# Side-chain replacements in a nanobody against a head-to-tail stopper

The site on the head-to-tail stopper from Nocardioides sp. JQ2195 posed a mixed chemical problem. It was built mostly from β-strands, with nonpolar side chains interspersed among polar and charged ones, so a binder had to cover greasy patches without stranding polar groups away from water. All structures and binding effects described here were computed rather than measured, and may be mistaken.

Target sequence: MRRIVVTHVQVTETTDDYGNTVTVETPVDVPRCLLAPRSSTERTDPHSPAVISGSQLYMPARSTPPAPADYFLIDGKRYDAEGEPGVWPGRGIEVAVKHIP

Starting nanobody (VHH): QVQLVESGGGLVQAGGSLRLSCAASGANSNLFYMTWFRQAPGKEREFVAAVLRGEVDPTYLPSVKGRFTISRDNAKNTVYLQMSSLKPEDTAVYYCGGSKYYIRSPNFTPDYWGQGTQVTVSS

The two are predicted to dock like this:
Amino acid sequence: MRRIVVTHVQVTETTDDYGNTVTVETPVDVPRCLLAPRSSTERTDPHSPAVISGSQLYMPARSTPPAPADYFLIDGKRYDAEGEPGVWPGRGIEVAVKHIP
Amino acid sequence: QVQLVESGGGLVQAGGSLRLSCAASGANSNLFYMTWFRQAPGKEREFVAAVLRGEVDPTYLPSVKGRFTISRDNAKNTVYLQMSSLKPEDTAVYYCGGSKYYIRSPNFTPDYWGQGTQVTVSS
Repeated sequence: MRRIVVTHVQVTETTDDYGNTVTVETPVDVPRCLLAPRSSTERTDPHSPAVISGSQLYMPARSTPPAPADYFLIDGKRYDAEGEPGVWPGRGIEVAVKHIP
Repeated sequence: QVQLVESGGGLVQAGGSLRLSCAASGANSNLFYMTWFRQAPGKEREFVAAVLRGEVDPTYLPSVKGRFTISRDNAKNTVYLQMSSLKPEDTAVYYCGGSKYYIRSPNFTPDYWGQGTQVTVSS
């Protein structure tokens, strides 16, 4: 399985010189990640086909886990995190992600 | 140092089209935020369009939305502005700008600028 570089876009808030709250987006390149497809086989309608709805991102243990507003750029495509990251100290971080067209 | 070089400007009749290019070069030139501004004689420089790396979150000046399209080619480290349905009021020097991060503020100014390319739209 091939390791890739993923851009973790960290989204934070700060205060400008006039006291306004502003959002700052800071890209951080994270090497040695894995991206794997995740399928959903749950059916809410028995006549609907199963849907491939997202991916699982695996990040090295030393990486910063995503905060709720963070997102990822992978091969020029945006992926948002779904739910809380799984943090395994000393082993890695796993994040359910969904491609945003 | 990051260098931005615009090209593709020129003289075009109203209703016509142009494609501007902005090539980024130099160490660490894969900028996160890329933008186009323009400045007409006697007017303040105004925002035209911006996009993040990977063509994420494109934004436009309301008066050009639907006529102009910003895009990026990551392999060429180049940003484009496709201009269609051009009007005489689009006449300006167009500047490419960029930065390594993005601040969501109306006063955000990119760190790097090109020298500009002239677009002239005749009636």

Residues were numbered sequentially along each chain, without an antibody numbering scheme. Every replacement was made in the binder, and each round was compared with the parent sequence, meaning the best design up to that point.

## Round 1: F32Y, G54N and V56Y

In CDR1, F32 lay against target V9, E25 and P27. In CDR2, G54 grazed target G76, and V56 rested on target L73 and R78. The variant carrying F32Y, G54N and V56Y scored below the parent sequence.

Y32 hydrogen-bonded to target E25 and Y71 and kept P27 but lost V9. N54 met target L73 and G76, while Y56 retained only R78. The new hydrogen bonds may not have repaid the lost nonpolar contacts, although no single replacement could be blamed.

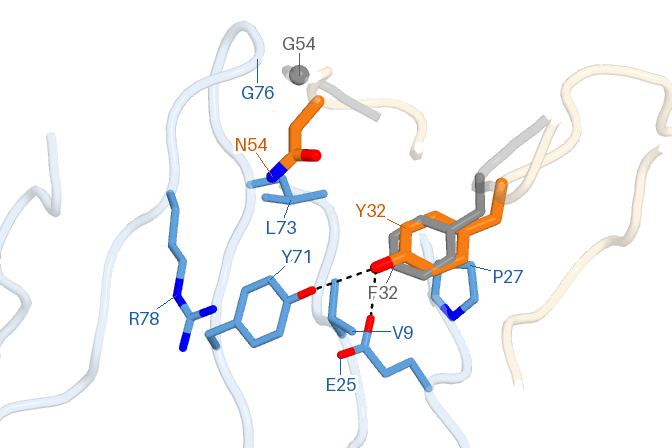
F32Y and G54N near target V9, E25, P27, Y71, L73 and G76, with old side chains gray, new ones orange and target residues blue. These views use one predicted model apiece and draw its polar contacts as dashes; the text follows the consensus of the predictions, so the two can differ.

## Round 2: Y102E

Y102 in CDR3 formed a main-chain hydrogen bond with target E25 and also leaned against that residue. With Y102E, the nanobody was predicted to bind far more weakly.

No reliable binding mode emerged. A carboxylate placed beside target E25 probably introduced repulsion where the backbones needed to meet.

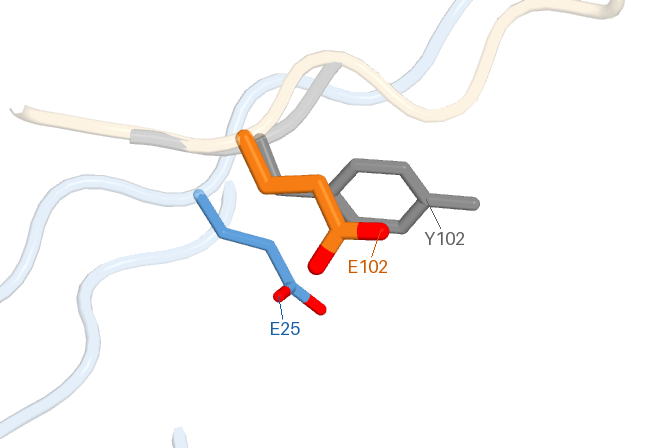
Y102E beside target E25.

## Round 3: F32Q, R53F and Y102K

F32Q altered the ring on target V9, E25 and P27, and Y102K the backbone partner of target E25. R53F replaced a CDR2 arginine that hydrogen-bonded to target T7 and formed a salt bridge with D29. The predicted effect was strongly negative.

The complex could not be modelled with confidence. Losing two rings and a salt bridge together was a plausible cause, but their shares were unresolved.

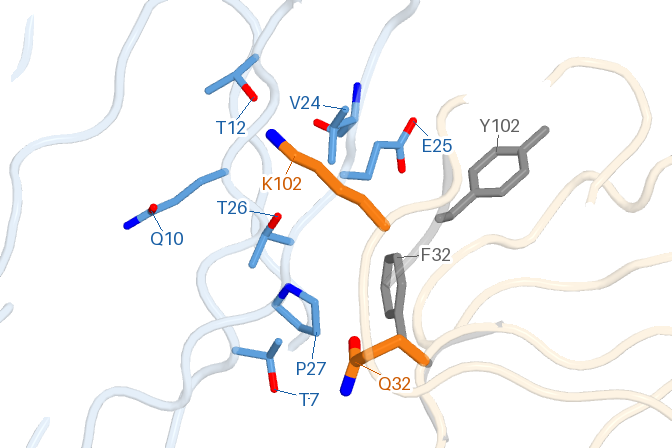
Y102K and F32Q overlaid on the parent pose, with target T7, V24, E25, T26 and P27.

## Round 4: F32N, Y101H and R104K

F32N again changed the ring over target V9, E25 and P27. In CDR3, Y101H replaced a tyrosine that only brushed target E25, T26 and P27. R104K replaced an arginine that lay along target T23, bonded to its backbone and formed a salt bridge with E25. This combination was greatly inferior by the score.

Its placement on the target was uncertain. Lysine preserved the charge, making the small, polar N32 a reasonable suspect, though it was not tested alone.

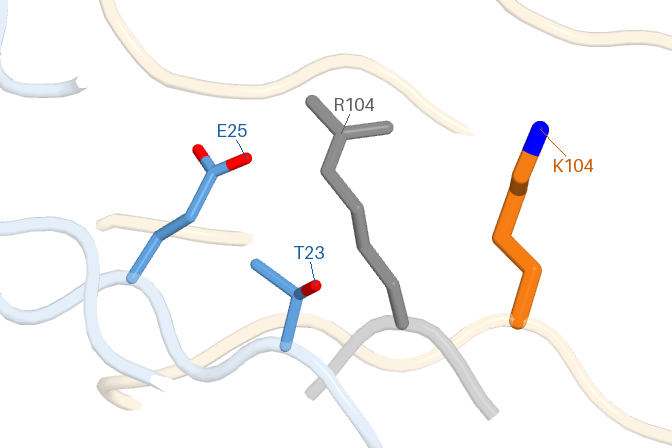
R104K overlaid on the parent pose, with target T23 and E25.

## Round 5: I103Y

I103 in CDR3 covered target V22 and V24. The I103Y variant was predicted to bind more weakly than the parent sequence.

Y103 touched only V24. Elsewhere, binder Y101 settled on target T26, and R53 lost its bond to target T7. A branched aliphatic side chain appeared to fit the two valines better than a long, flat phenol.

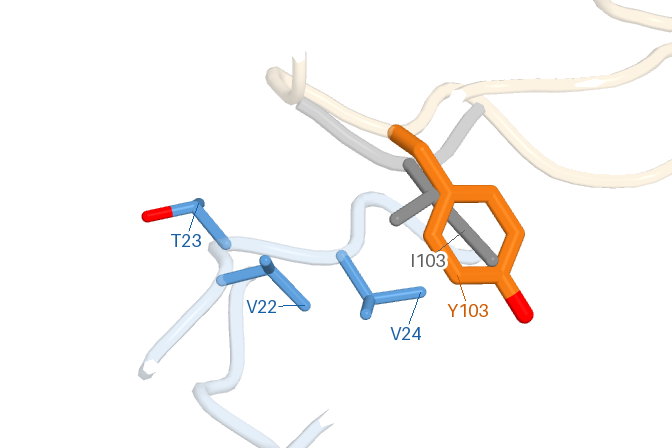
I103Y with target V22, T23 and V24.

## Round 6: Y102H

Y102H exchanged the ring that leaned on target E25, at the position whose backbone bonded to that glutamate. The variant scored about level with the parent sequence, which was retained.

H102 kept the main-chain bond without the packing. Together with round 2, this suggested that the tyrosine itself was dispensable, provided its substitute was compatible with the neighboring acid.

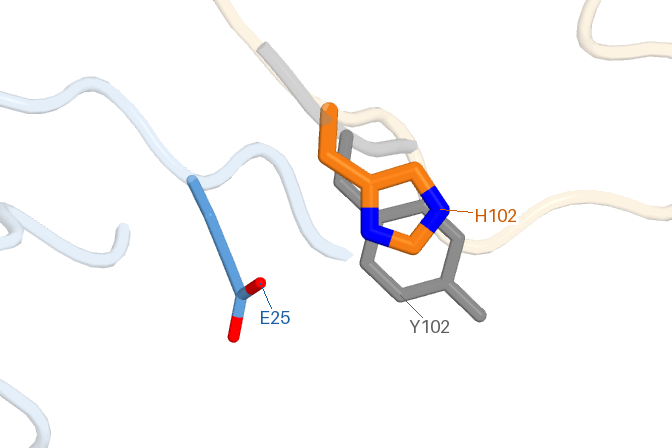
Y102H beside target E25.

## Round 7: Y101R

Binder Y101 made only glancing contact with target E25, T26 and P27. The predicted effect of Y101R was neutral, and the parent sequence stayed in place.

R101 lay against target V24 and formed no salt bridge. A positive charge near target E25 apparently offered little without a direct pairing.

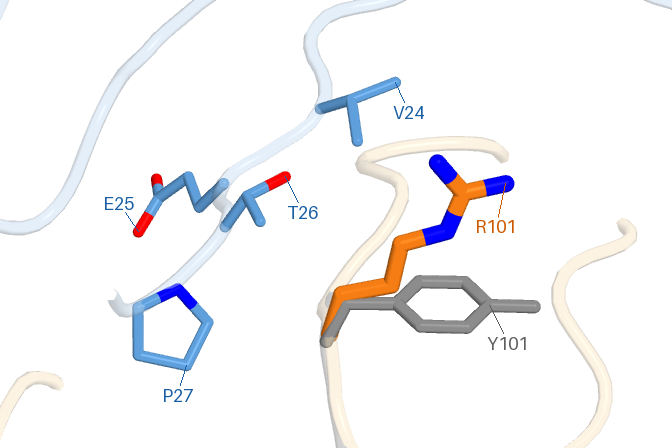
Y101R with target V24, E25, T26 and P27.

## Round 8: R53Y

R53Y replaced the arginine that engaged target T7 and D29. The variant was inferior by the score.

Y53 gave up both polar interactions and rested on target L73. That nonpolar contact seemed a poor trade for a guanidinium group paired with an exposed aspartate.

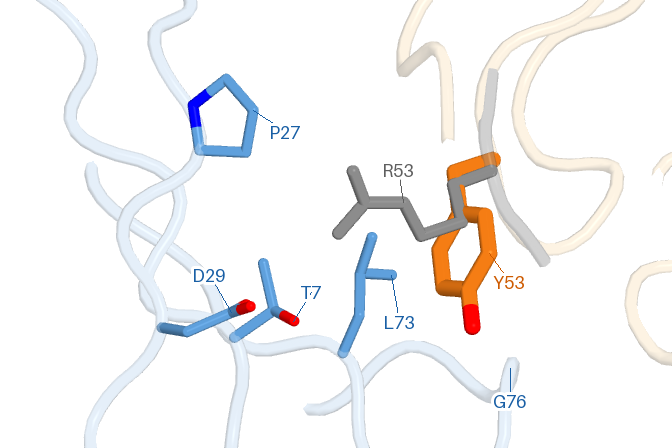
R53Y with target T7, P27, D29, L73 and G76.

## Round 9: V56G

V56G removed the CDR2 side chain that sat against target L73 and R78. This design was predicted to bind more tightly and became the parent sequence.

G56 had no persistent contact with the target, and R53 lost its bond to target T7. However, binder E55 gained a main-chain bond with target G76, packing against K77 and a hydrogen bond to H99. Glycine probably supplied the room or backbone freedom for its neighbor to reach the target.

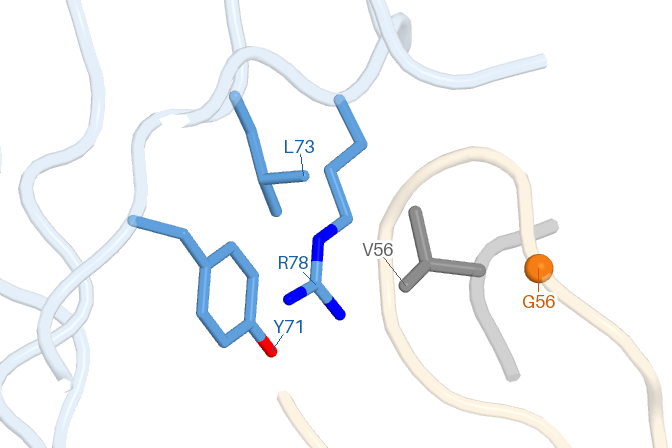
V56G with target Y71, L73 and R78.

## Round 10: L52A

L52 in CDR2 only skimmed target E25 and Y71. Shortening it with L52A gave a variant that scored far below the parent sequence.

No dependable pose was found. The sparse contacts did not explain so large a loss; the leucine may have supported the shape of the binding loops.

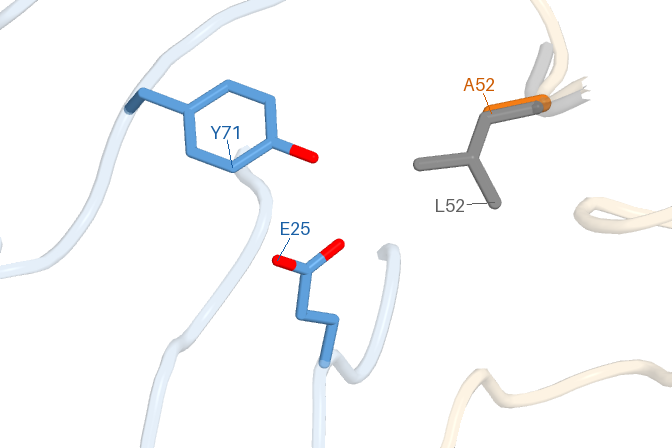
L52A with target E25 and Y71.

## Round 11: F32N, E55Y and R104E

F32N replaced the ring on target V9, E25 and P27, and R104E the arginine engaging target T23 and E25. E55Y changed the glutamate that now hydrogen-bonded to target G76, R78 and H99 and lay against K77. Predicted binding was much weaker.

The modelling did not settle on an interface. Reversing the charge opposite target E25 was probably unfavorable, but the other replacements could have contributed.

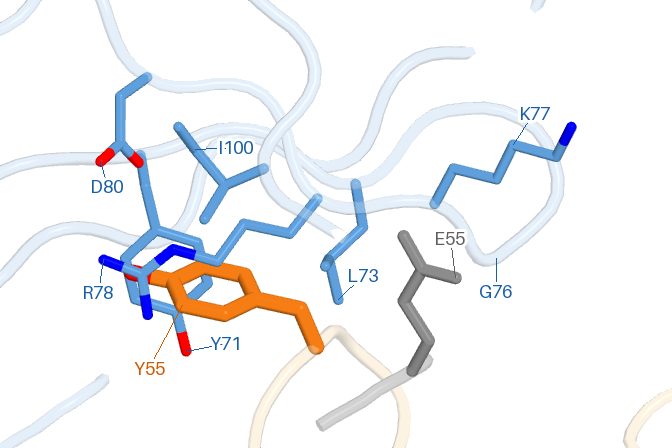
E55Y overlaid on the parent pose, with target Y71, G76, K77, R78, D80 and I100.

## Round 12: Y33L, L52I and E55Q

Y33 in CDR1 had no lasting target contact, L52 grazed target E25 and Y71, and E55 engaged target G76, K77, R78 and H99. Together, Y33L, L52I and E55Q were superior by the score, and all three were carried forward.

L33 remained off the target, and I52 lightly touched target Y71 and L73. Q55 kept the G76 bond, lay against target K77 and R78, and hydrogen-bonded to the backbone of R78, I100 and P101, though no longer to H99. In CDR3, Y101 gained packing on target T26, and S105 bonded to target D16 and rested on V22. Y102 and I103 lost their packing on target E25 and V22, respectively.

An amide can donate hydrogen bonds to backbone oxygens, as a carboxylate cannot, which may have suited the target's C-terminus. The gain nevertheless could be assigned only to the three replacements jointly.

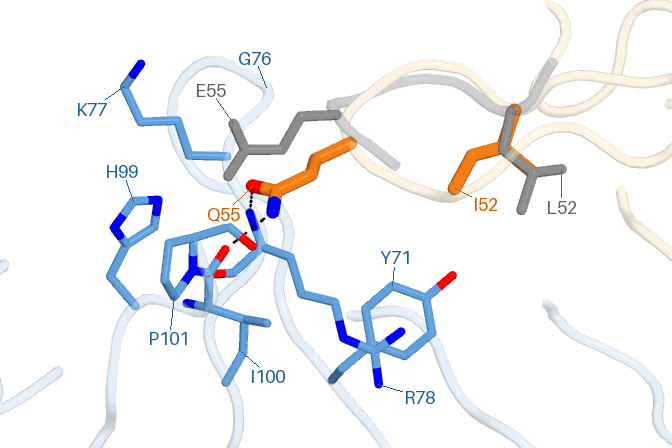
E55Q and L52I with target Y71, G76, K77, R78, H99, I100 and P101.

## Round 13: N107Y

N107 in CDR3 rested against target Y18, a loop residue. N107Y left the score essentially unchanged and was not adopted.

Y107 also met target Y18, while binder Y101 lost its contact with target T26. Pairing two aromatic rings here appeared to bring no net advantage.

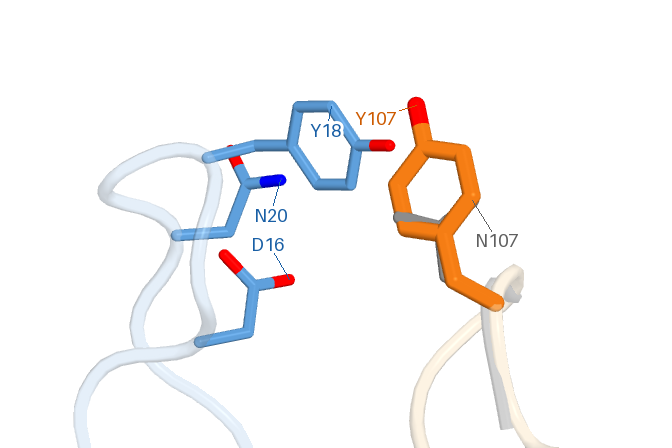
N107Y with target D16, Y18 and N20.

## Round 14: S105L

S105 in CDR3 hydrogen-bonded to target D16 and touched V22. For S105L, the predicted effect was large and negative.

L105 still met V22 but could not bond to D16, and binder N107 lost contact with target Y18. A bulky hydrocarbon beside the aspartate may have both removed a polar partner and displaced this part of the loop.

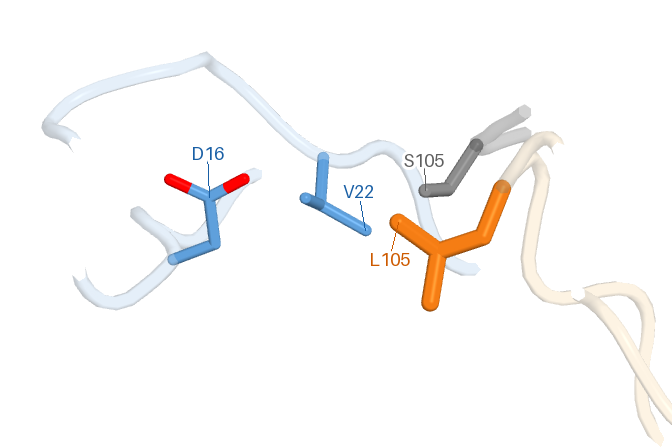
S105L with target D16 and V22.

## Round 15: Q55D

Q55 lay against target K77 and R78 and bonded to the backbone of G76, R78, I100 and P101. The Q55D variant scored below the parent sequence.

D55 retained only the bonds to G76 and R78. Aspartate was probably too short to reach the target's last two residues, and it lacked a side-chain donor. The nearby positive charges did not appear to compensate.

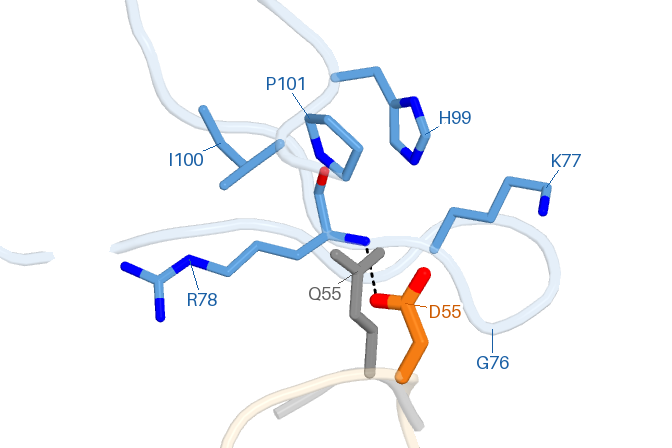
Q55D with target G76, K77, R78, H99, I100 and P101.

## Round 16: R104I

R104 lay along target T23, bonded to its backbone and formed a salt bridge with E25. After R104I, the nanobody was predicted to bind more weakly.

I104 preserved both T23 interactions, but the salt bridge disappeared, as did the bond from binder S105 to target D16. The arginine's charge therefore seemed to add something beyond strand pairing.

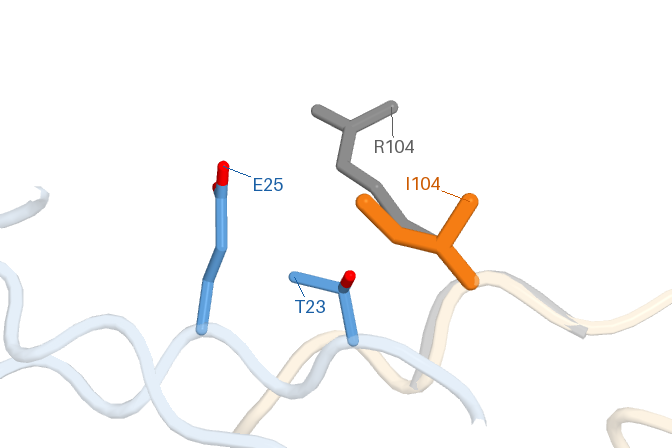
R104I with target T23 and E25.

## Round 17: Y101V

In the parent sequence, binder Y101 now rested on target T26. The predicted effect of Y101V was positive, and the replacement was kept.

V101 touched the same threonine, so the contacts did not explain the gain. Valine favors extended backbone conformations and may have steadied the strand-like stretch of CDR3, a benefit that arginine would not have offered in round 7.

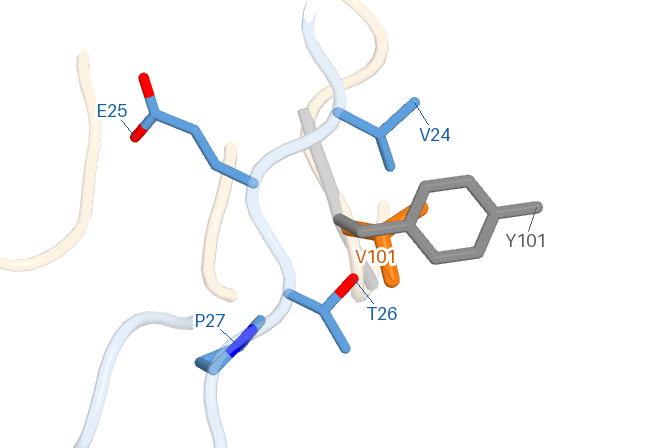
Y101V with target V24, E25, T26 and P27.

## Round 18: I52H, Q55D and F108V

I52H changed a residue in light contact with target Y71 and L73. Q55D replaced the glutamine engaging target G76, K77, R78, I100 and P101, and F108V a CDR3 ring with no sustained target contact. The variant scored far below the parent sequence.

H52 grazed only target Y71, V108 stayed off the target, and Y102 regained packing on target E25. D55 again lost the bonds to target I100 and P101. The drop exceeded that for Q55D alone on an earlier parent, suggesting an added cost from I52H, F108V or both.

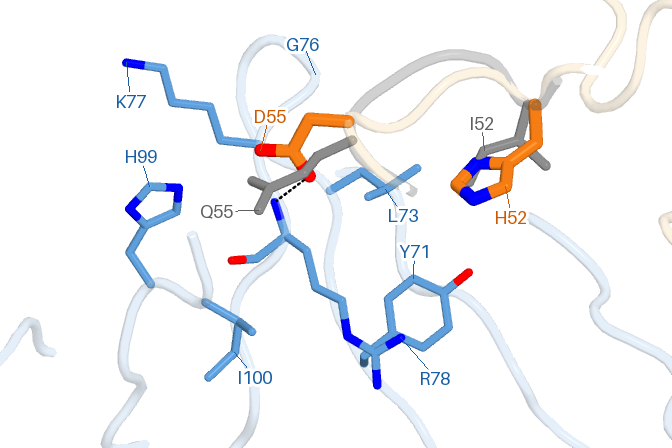
Q55D and I52H with target Y71, L73, G76, K77, R78, H99 and I100.

## The final design and the preferences of the site

The best design was that of round 17, carrying Y33L, L52I, E55Q, V56G and Y101V. It was predicted to bind far more tightly than the starting nanobody, with a confidently modelled interface.

Final sequence: QVQLVESGGGLVQAGGSLRLSCAASGANSNLFLMTWFRQAPGKEREFVAAVIRGQGDPTYLPSVKGRFTISRDNAKNTVYLQMSSLKPEDTAVYYCGGSKVYIRSPNFTPDYWGQGTQVTVSS

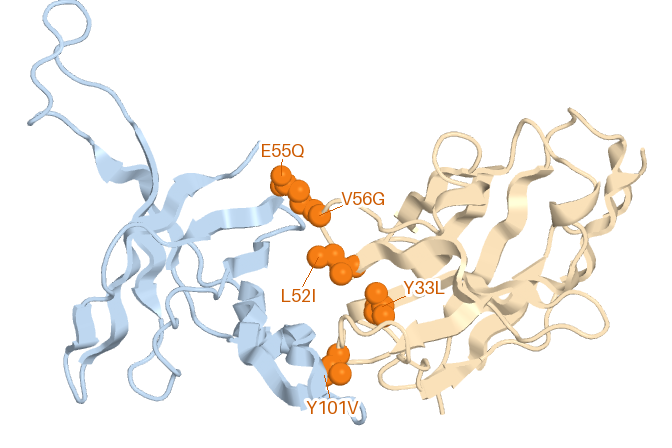
The final complex, with the target pale blue, the binder pale orange and the side chains that differ from the start shown as orange spheres.

The predictions favored a CDR3 running along target V22 to T26, held by main-chain bonds from binder positions 102 and 104 to target E25 and T23. They preferred valine at 101, isoleucine over tyrosine at 103, and arginine at 104 to pair with target E25. Position 102 accepted tyrosine or histidine, and 107 accepted asparagine or tyrosine. Serine suited 105, although its bond to target D16 was not evident in the final model.

In CDR2, the predictions favored arginine at 53 opposite target D29, glutamine at 55 reaching the target's C-terminal backbone, glycine at 56, and leucine or isoleucine at 52. Binder F32 covered target V9, E25 and P27 in every parent sequence, but was never replaced alone, so the case for it was less direct.

The changes that the predictions most clearly argued against were an acid at binder position 102, a bulky nonpolar residue at 105, truncation at 52, aspartate at 55, and trading either salt-bridging arginine for nonpolar contact.